Researcher: The target is Arabidopsis thaliana glutathione S-transferase TCHQD: MQLYHHPYSIDSQRVRLALEEKGIDYTSYHVNPITGKHMDPSFFRMNPNAKLPVFRNGSHIILDTIEIIEYLERIAEVSSGIEDATFNREVVEWMRKIREWESKLFTLAHIPDNRRLYVSKFLRMVVIARMAESPDLASAYHRKLREAYDTEDKLKDPGALRRSKDHLLRLLDEVETKLEGTTYLAGNEFSMADVMLIPVLARLSLLDLEEEYISSRKNLAEYWALVRRRPSYKKVIGRYFNGWRKYATLVKTWMFVRVRSLLRKY

The starting antibody Fv, numbered sequentially along each chain (H: heavy, L: light, target residues unprefixed), is: VH: EVQLVESGGGVVQPGRSLRLSCSASGFTFSSYYMNWVRQAPGKGLEWVAWISSSGTFTYYADSVKGRFTISRDNSKNTLFLQMDSLRPEDTGVYFCAREEDNYWDAFDIWGQGTPVTVSS VL: DIQMTQSPSSLSASVGDRVTITCRASQDIDNYLNWYQQTPGKAPKLLIYDASWLQSGVPSRFSGSGSGTDYTFTISSLQPEDIATYYCQQQIDYPLTFGQGTKLQIT

Structure prediction before any mutation:
Amino acid sequence: MQLYHHPYSIDSQRVRLALEEKGIDYTSYHVNPITGKHMDPSFFRMNPNAKLPVFRNGSHIILDTIEIIEYLERIAEVSSGIEDATFNREVVEWMRKIREWESKLFTLAHIPDNRRLYVSKFLRMVVIARMAESPDLASAYHRKLREAYDTEDKLKDPGALRRSKDHLLRLLDEVETKLEGTTYLAGNEFSMADVMLIPVLARLSLLDLEEEYISSRKNLAEYWALVRRRPSYKKVIGRYFNGWRKYATLVKTWMFVRVRSLLRKY
Amino acid sequence: EVQLVESGGGVVQPGRSLRLSCSASGFTFSSYYMNWVRQAPGKGLEWVAWISSSGTFTYYADSVKGRFTISRDNSKNTLFLQMDSLRPEDTGVYFCAREEDNYWDAFDIWGQGTPVTVSS
Amino acid sequence: DIQMTQSPSSLSASVGDRVTITCRASQDIDNYLNWYQQTPGKAPKLLIYDASWLQSGVPSRFSGSGSGTDYTFTISSLQPEDIATYYCQQQIDYPLTFGQGTKLQIT
């Protein structure tokens, strides 16, 4: 089983957490979307939406995070002969509710405009270069270019940003209330609902927003402390969110983008 | 000055109980995870128990599960270990250790330890 | 439970020697490994965390390296005050476990 992902991608983290919690072996391939590697023609042919993660088992390719997790549930059930009772209707409802929050817009709104625009320009130049290199994929690359401009328009809309923040606040308040009665989100046992939520909390930590969104909520703060003790969290997220590794990753990514822009090697 | 001081150790008979205390000073006690670690005479270190900063969550070594209870009182900056049904193999020096609630997850500050002897 | 095996169990070396202690985990611990020094009659002291990071105030002659299941602790030039027992400890999963210790003596 193969996973094309990036350690700082929320959906990548969700799939990796599911794999680790189920003890499923996989081969990890890092694809950094800020460097434009996900737009390389060979990867784009396999994944025309250029989204991470991409899960592959033989000839079977799955692109949707919830579909990947549902697939992993079936594999674990067949392999063990035991249906996982913690994968039930409440878990699926939580997974869908958590996915509805648009993390991309929220994340981009917390990045300085000059840095974000510089990366956005770099990625648009990469797409233009790939269109020239692979004319058979040109219409698909053009759609990605248009999506990038649409995202820029949403970032200029204060109403869209406010709605994203308000959505997150309502989600976290609902989680806070649920955790009064249970250790984990969908009960007293860890489930795929937690797998969907943990990367949201990790994103808030990455953006230095723990105090505003997590620490202000007693039950959520305790939950956050608890889930970070899990081996799956430590392997998938904790390792890459260490202060020095986080800083080193940012510097390497930024230097790659700046050097490629200066050399005009898209 | 960051300091941890254990107390409450002593000599007890098998099957009896003992309550250890660890007094913290020089830091915000309620922001840190706490652990108990023990060392039998002439032996290595053995982790005993962990408690979250709020006290809500705990973990125990299998050898003490069901007999020992870790707890804390953040208003008094004090960590506790209630040791019930003591056995001779529980004999040793008991250390409290501070653990940061961050990505460095290590025991950065230790007390000097309190001796516990379980013998008839 | 994750078993931590240190090698050697004891070691004698001269002042100025390079000393190497190894620690093997029974499974991948992804660099969640700490090293402690315990001088006789005293509490343990953290030297190295996250496999290779030196704790504040620890002399630069101490270092750690490794990945996966195999980790190494090194004293580049042994000093008289380094007489102690050294412990590795995994921090990835409960129960937390220590190596059995390496007793270091000076000849």
């Amino acid at each position: 089983m193969q996973l094309y992902h990036h350690p700082y991608s929320i959906d990548s983290q969700r799939v990796r957490l599911a794999l680790e919690e189920k003890g499923i072996d996989y081969t990890s391939y890092h694809v950094n979307p800020i460097t434009g590697k996900h737009m390389d023609p060979s990867f784009f042919r396999m994944n025309p939406n250029a989204k991470l993660p991409v899960f592959r088992n033989g000839s079977h390719i799955i692109l949707d995070t919830i579909e990947i997790i549902e697939y992993l549930e079936r594999i674990a059930e067949v392999s063990s002969g035991i249906e996982d009772a913690t994968f039930n209707r409440e878990v699926v409802e939580w997974m869908r509710k958590i996915r509805e929050w648009e993390s991309k817009l929220f994340t981009l709104a917390h990045i300085p405009d000059n840095r974000r625009l510089y990366v956005s320009k770099f990625l648009r130049m990469v797409v233009i270069a790939r269109m020239a290199e692979s004319p058979d994929l040109a219409s698909a690359y053009h759609r990605k270019l248009r999506e990038a401009y649409d995202t820029e328009d949403k970032l200029k809309d204060p109403g869209a940003l406010r709605r994203s923040k308000d959505h997150l606040l309502r989600l976290l308040d609902e989680v806070e209330t649920k955790l009064e009665g249970t250790t984990y989100l969908a009960g007293n046992e860890f489930s795929m609902a937690d797998v969907m939520l943990i990367p949201v909390l990790a994103r808030l930590s990455l953006l230095d927003l723990e105090e505003e969104y997590i620490s202000s909520r007693k039950n959520l703060a305790e939950y956050w402390a608890l889930v970070r003790r899990r081996p799956s969290y430590k392997k998938v997220i904790g390792r890459y969110f260490n202060g020095w590794r986080k800083y080193a990753t940012l510097v390497k990514t930024w230097m790659f983008v700046r050097v490629r822009s200066l050399l005009r090697k898209y | 000055e960051v300091q941890l001081v254990e107390s409450g150790g002593g000599v007890v008979q098998p099957g009896r109980s003992l309550r250890l205390s660890c007094s913290a000073s020089g830091f915000t006690f309620s922001s840190y995870y706490m652990n108990w670690v023990r060392q039998a005479p002439g032996k290595g270190l053995e982790w005993v128990a962990w408690i979250s900063s709020s006290g809500t969550f705990t973990y125990y070594a299998d050898s003490v599960k069901g007999r020992f209870t870790i707890s804390r009182d953040n208003s008094k900056n004090t960590l506790f270990l209630q040791m019930d049904s003591l056995r001779p193999e529980d004999t040793g020096v008991y250390f409290c250790a501070r653990e940061e609630d961050n990505y460095w997850d290590a025991f950065d500050i230790w007390g000097q330890g309190t001796p516990v002897t379980v013998s008839s | 439970d994750i078993q931590m095996t240190q090698s050697p169990s004891s070691l004698s070396a001269s002042v100025g020697d390079r000393v190497t202690i190894t620690c093997r985990a029974s499974q991948d611990i992804d660099n969640y490994l700490n090293w402690y020094q315990q001088t006789p009659g005293k509490a343990p002291k953290l030297l190295i965390y996250d496999a290779s990071w030196l704790q504040s105030g620890v002399p630069s002659r101490f270092s750690g390296s490794g990945s996966g299941t195999d980790y190494t602790f090194t004293i580049s030039s042994l000093q008289p005050e380094d007489i102690a027992t050294y412990y590795c400890q995994q921090q990835i999963d409960y129960p937390l476990t220590f190596g059995q210790g390496t007793k270091l003596q000076i000849t």

Modeller: All structures and binding effects discussed here are computed predictions, not measurements.

Researcher: What does L:Y32W do in CDR-L1?

Modeller: L:Tyr32 has no assignable partners, because the starting design lacks a reliable pose. The mutant ranks lower. Its placement is also uncertain, so contacts cannot explain the drop.

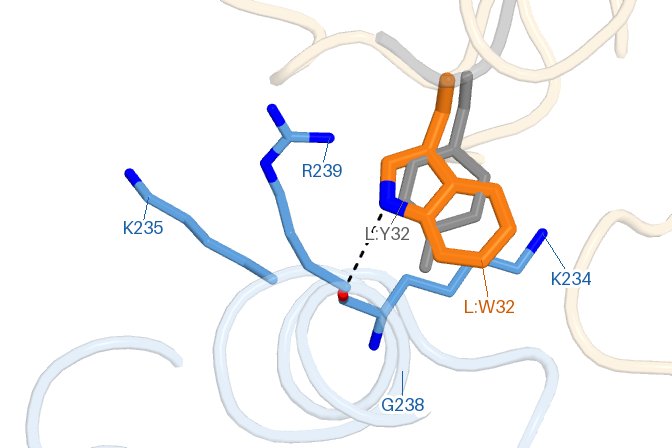
L:Y32W is shown with the old side chain gray, the new one orange, and target Lys234, Lys235, Gly238 and Arg239 blue. These views use one predicted model apiece and draw its polar contacts as dashes; a bond that most other predictions lack is treated as absent in the text.

Researcher: How about L:D28A in CDR-L1 with L:W53K in CDR-L2?

Modeller: The original contacts are again unknown. Predicted binding is about the same, and the pose remains unresolved. The start stays the running best.

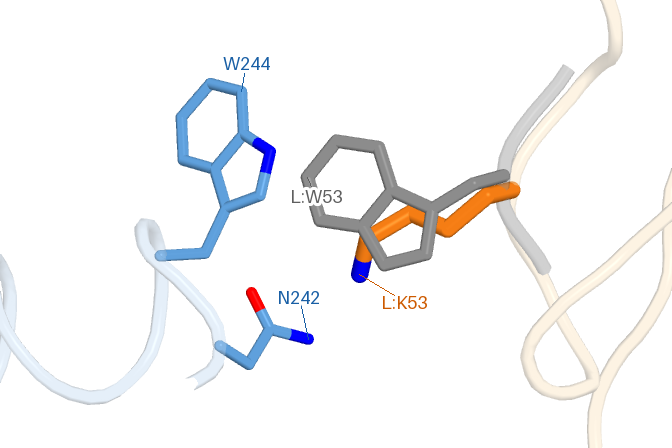
L:W53K is shown with target Asn242 and Trp244.

Researcher: And H:N102S in CDR-H3 with L:I92M in CDR-L3?

Modeller: Neither old residue can be placed against the target. This design is predicted to bind better and becomes the running best. L:Met92 lies against Pro231, Lys234 and Lys235, with a backbone hydrogen bond to Lys234, while H:Ser102 finds no consistent partner. Flexible methionine may suit the proline ring and the lysines' hydrocarbon stems, but either mutation could be responsible.

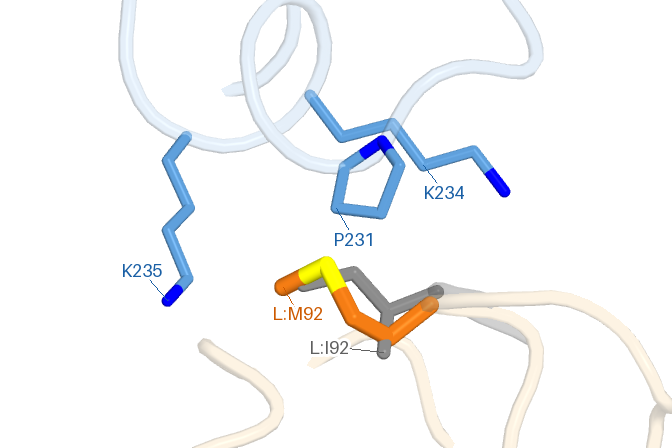
L:I92M is shown with target Pro231, Lys234 and Lys235.

Researcher: What happens next door with L:D93S?

Modeller: L:Asp93 rests against Pro231. Computed binding goes down sharply, and no dependable pose remains. Aspartate may shape the loop or complement this basic stretch of the target, though the proline contact alone does not explain the loss.

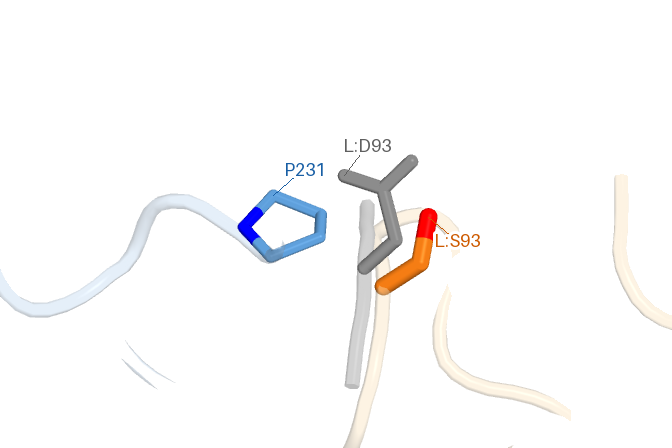
L:D93S is shown with target Pro231.

Researcher: What about H:S52G in CDR-H2 with the reversion H:S102N?

Modeller: H:Ser52 hydrogen-bonds to Glu222, while H:Ser102 has no lasting contact. The predicted effect is negative, and the pose becomes uncertain. Glycine removes a bonding hydroxyl and may loosen the loop, but the returning asparagine could also matter.

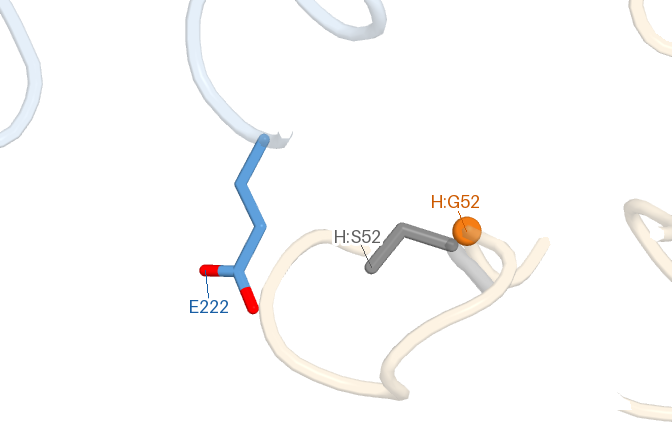
H:S52G is shown with target Glu222.

Researcher: Suppose H:S102N comes with L:Y94W instead?

Modeller: L:Tyr94, in CDR-L3, leans on Arg229 and hydrogen-bonds to it. The pair ranks far lower than the running best, with no clear placement. Tryptophan may be too bulky beside Arg229, although its effect cannot be separated from the reversion.

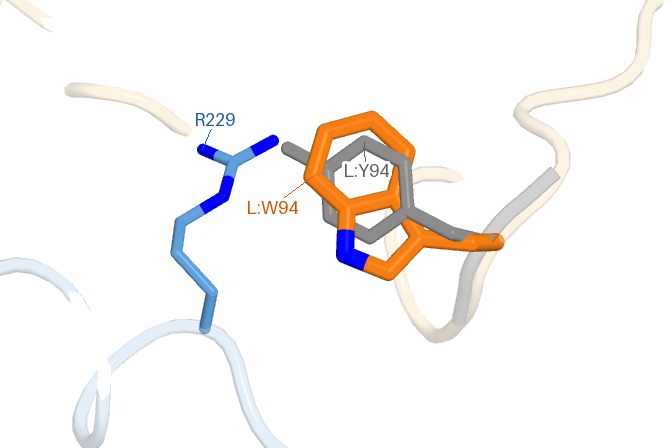
L:Y94W is shown with target Arg229.

Researcher: How do H:Y103F and L:Y32S fare together?

Modeller: In CDR-H3, H:Tyr103 hydrogen-bonds to Ser205, touches Phe241 and Asn242, and makes a backbone bond to Asn242. L:Tyr32 contacts Lys234 and Arg239 and bonds to the Lys234 backbone. Predicted affinity falls steeply, and the new pose is unreliable. Losing the heavy-chain hydroxyl, the light-chain ring or both could account for it.

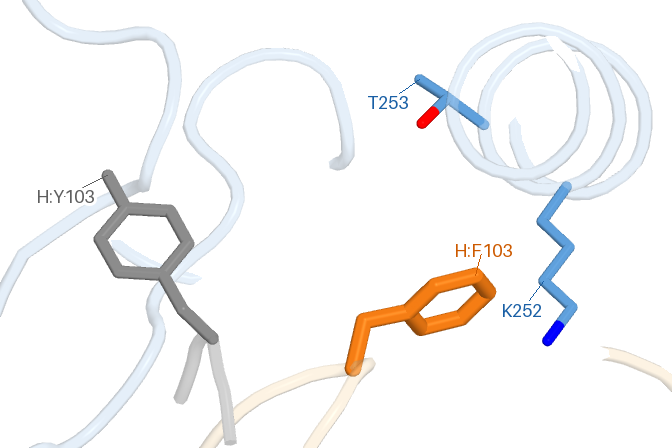
H:Y103F is shown with target Lys252 and Thr253, the old binder overlaid on the new pose.

Researcher: What does H:S54D do in CDR-H2?

Modeller: H:Ser54 touches Glu222 and hydrogen-bonds to it. The design is predicted to bind far worse. It has no settled pose, plausibly because aspartate brings a repelling negative charge up to Glu222.

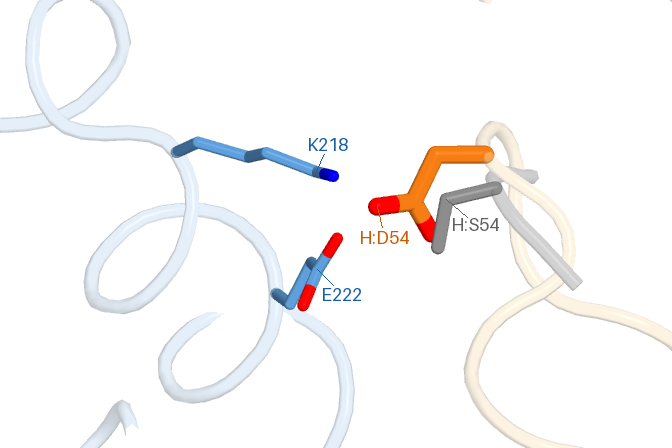
H:S54D is shown with target Lys218 and Glu222.

Researcher: And the aromatic exchange H:Y33W with H:W50Y?

Modeller: H:Tyr33 in CDR-H1 sits against Ala225 and Arg229, and H:Trp50 in CDR-H2 also meets Arg229. Computed binding goes up greatly, so both mutations join the running best. H:Trp33 additionally reaches Leu226, while H:Tyr50 only grazes Leu226 and Arg229. H:Ser54 trades packing for a backbone bond to Glu222, and L:Met92 loses its backbone bond. The larger ring may cover this helix's nonpolar patch better while the smaller one makes room, but neither is tested alone.

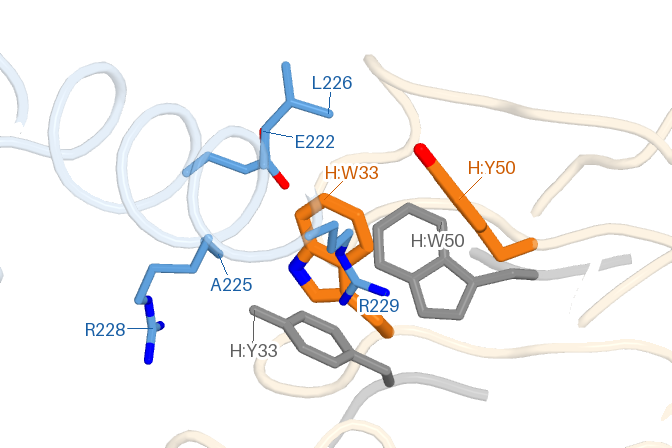
H:Y33W and H:W50Y are shown with target Glu222, Ala225, Leu226, Arg228 and Arg229.

Researcher: What about H:S54L?

Modeller: H:Ser54 now bonds to Glu222 through both side chain and backbone. Predicted affinity holds roughly level, so serine stays. Leucine keeps the backbone bond and contacts Lys218 and Glu222. H:Asp101 gains salt bridges to Arg228 and Arg229, while H:Ser53, L:Asp50 and L:Tyr94 lose hydrogen bonds. These shifts may cancel out.

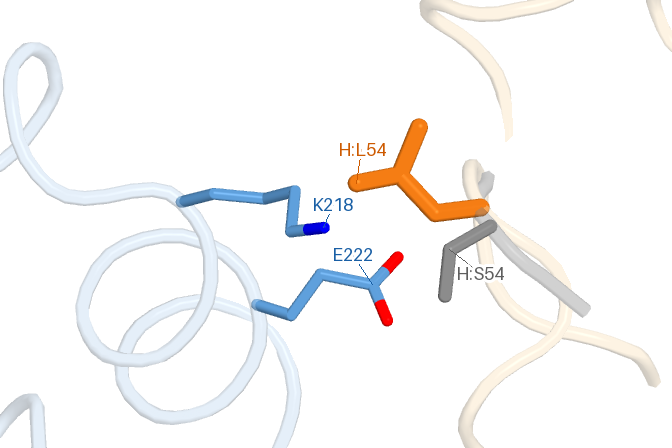
H:S54L is shown with target Lys218 and Glu222.

Researcher: How does H:W104H with L:Y94F compare?

Modeller: H:Trp104 in CDR-H3 has no persistent partner, and L:Tyr94 touches and bonds to Arg229. The design ranks about the same and is not carried forward. L:Phe94 still meets Arg229, and H:His104 remains unengaged. H:Ser102 gains contacts with Ala225 and Arg228, while L:Asp50 loses its bond to Asn242. The tyrosine hydroxyl seems dispensable in this combination.

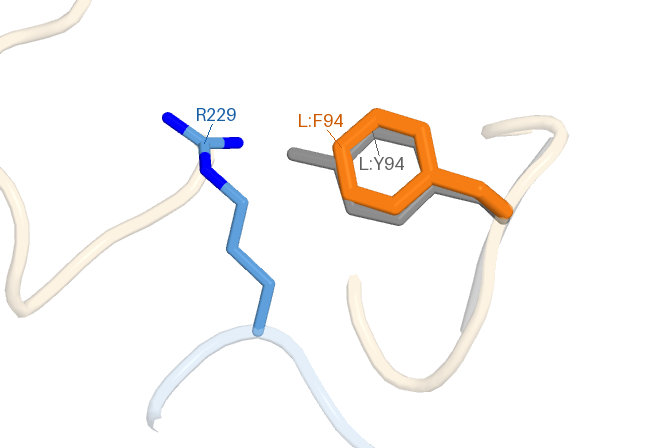
L:Y94F is shown with target Arg229.

Researcher: And H:W104Y with L:Q91Y?

Modeller: H:Trp104 is still without a partner, while L:Gln91 in CDR-L3 bonds to Lys234 through its own backbone. Predicted affinity rises substantially, making this the running best. H:Tyr104 lies against Trp244 and hydrogen-bonds to that residue's backbone, and L:Tyr91 keeps the Lys234 bond. H:Tyr103 gains bonds to Trp224 and Asn242, while L:Asp50 loses its Asn242 bond. Better anchoring of CDR-H3 is a plausible reason, though either mutation may contribute.

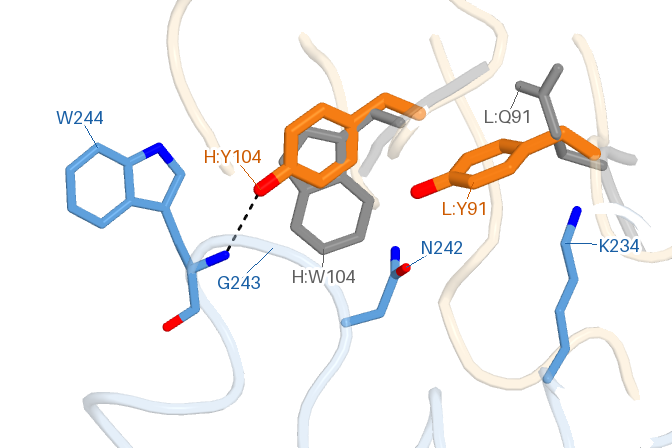
H:W104Y and L:Q91Y are shown with target Lys234, Asn242, Gly243 and Trp244.

Researcher: What follows from H:S54K with H:Y103Q?

Modeller: H:Ser54 bonds to Glu222. H:Tyr103 hydrogen-bonds to Ser205, Glu210 and Trp224 and nestles against Arg228, Asn242 and Gly243. The predicted effect is strongly negative. H:Lys54 forms a salt bridge with Glu222 and a hydrogen bond to Asn219, but H:Gln103 holds no stable contact, and H:Tyr104 shifts its bond from Trp244 to Arg228. Losing the tyrosine's network probably outweighs anything lysine adds, although the mutations are not separated.

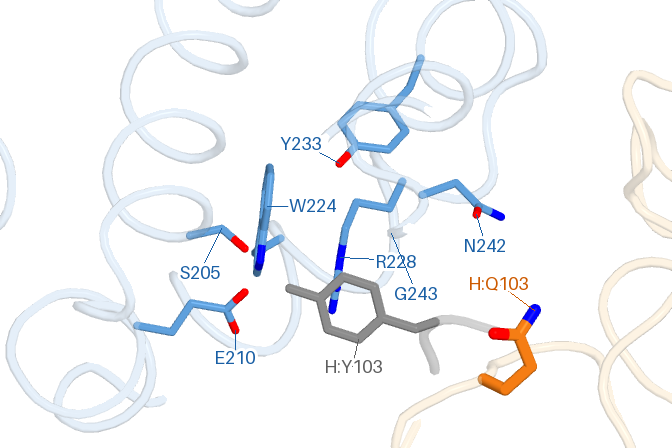
H:Y103Q is shown with target Ser205, Glu210, Trp224, Arg228 and Asn242.

Researcher: What about H:W33L with L:Y32Q?

Modeller: H:Trp33 covers Glu222, Ala225, Leu226 and Arg229. L:Tyr32 touches Lys234 and Arg245 and bonds to the backbones of Lys234, Gly238 and Arg239. This design ranks far lower and cannot be placed reliably. The smaller side chains probably fail to replace the rings' broad surfaces, but each one's share is unknown.

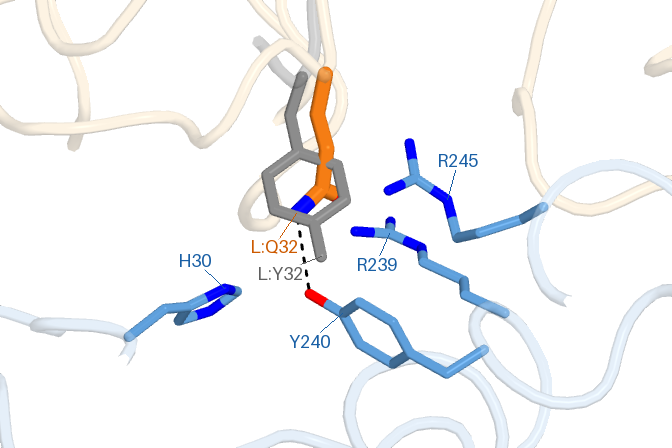
L:Y32Q is shown with target His30, Arg239, Tyr240 and Arg245, the old binder overlaid on the new pose.

Researcher: Which design ranks highest overall?

Modeller: The one carrying H:Y33W, H:W50Y, H:N102S, H:W104Y, L:Q91Y and L:I92M. It has a confidently modelled interface and is predicted to bind far better than the start: VH: EVQLVESGGGVVQPGRSLRLSCSASGFTFSSYWMNWVRQAPGKGLEWVAYISSSGTFTYYADSVKGRFTISRDNSKNTLFLQMDSLRPEDTGVYFCAREEDSYYDAFDIWGQGTPVTVSS VL: DIQMTQSPSSLSASVGDRVTITCRASQDIDNYLNWYQQTPGKAPKLLIYDASWLQSGVPSRFSGSGSGTDYTFTISSLQPEDIATYYCQQYMDYPLTFGQGTKLQIT

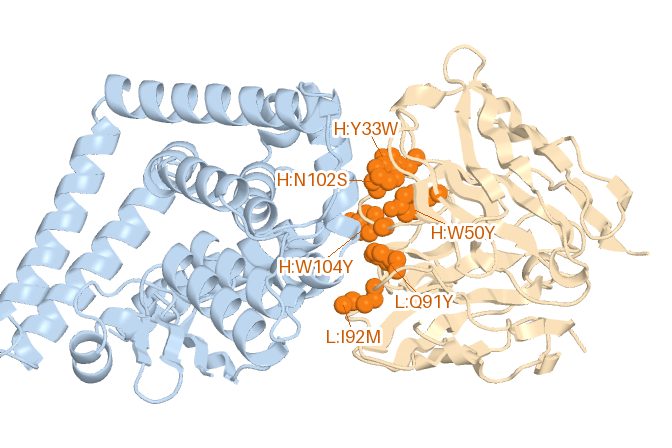
The final complex shows the target in pale blue, the binder in pale orange, and side chains differing from the start as orange spheres.

Researcher: What does this target want from a binder?

Modeller: The predictions favor aromatic side chains on this largely helical site: tryptophan at H:33 over Ala225 and Leu226, paired with tyrosine at H:50, and tyrosines that both pack and hydrogen-bond at H:103, H:104 and L:32. Methionine at L:92 fits beside Pro231, and tyrosine or phenylalanine at L:94 meets Arg229.

They also favor matching the local charge. The serines at H:52 to H:54 bond to acidic Glu222, while H:Glu99 and H:Asp105 pair with Arg229, H:Asp105 also with Lys234, and L:Asp30 and L:Asp50 with Arg245.

They argue against aspartate at H:54 and against trading L:Asp93 for serine. Less directly, since the evidence comes from paired mutations, they disfavor glycine at H:52, asparagine at H:102, tryptophan at L:94, and removing the rings at H:33, H:103 or L:32.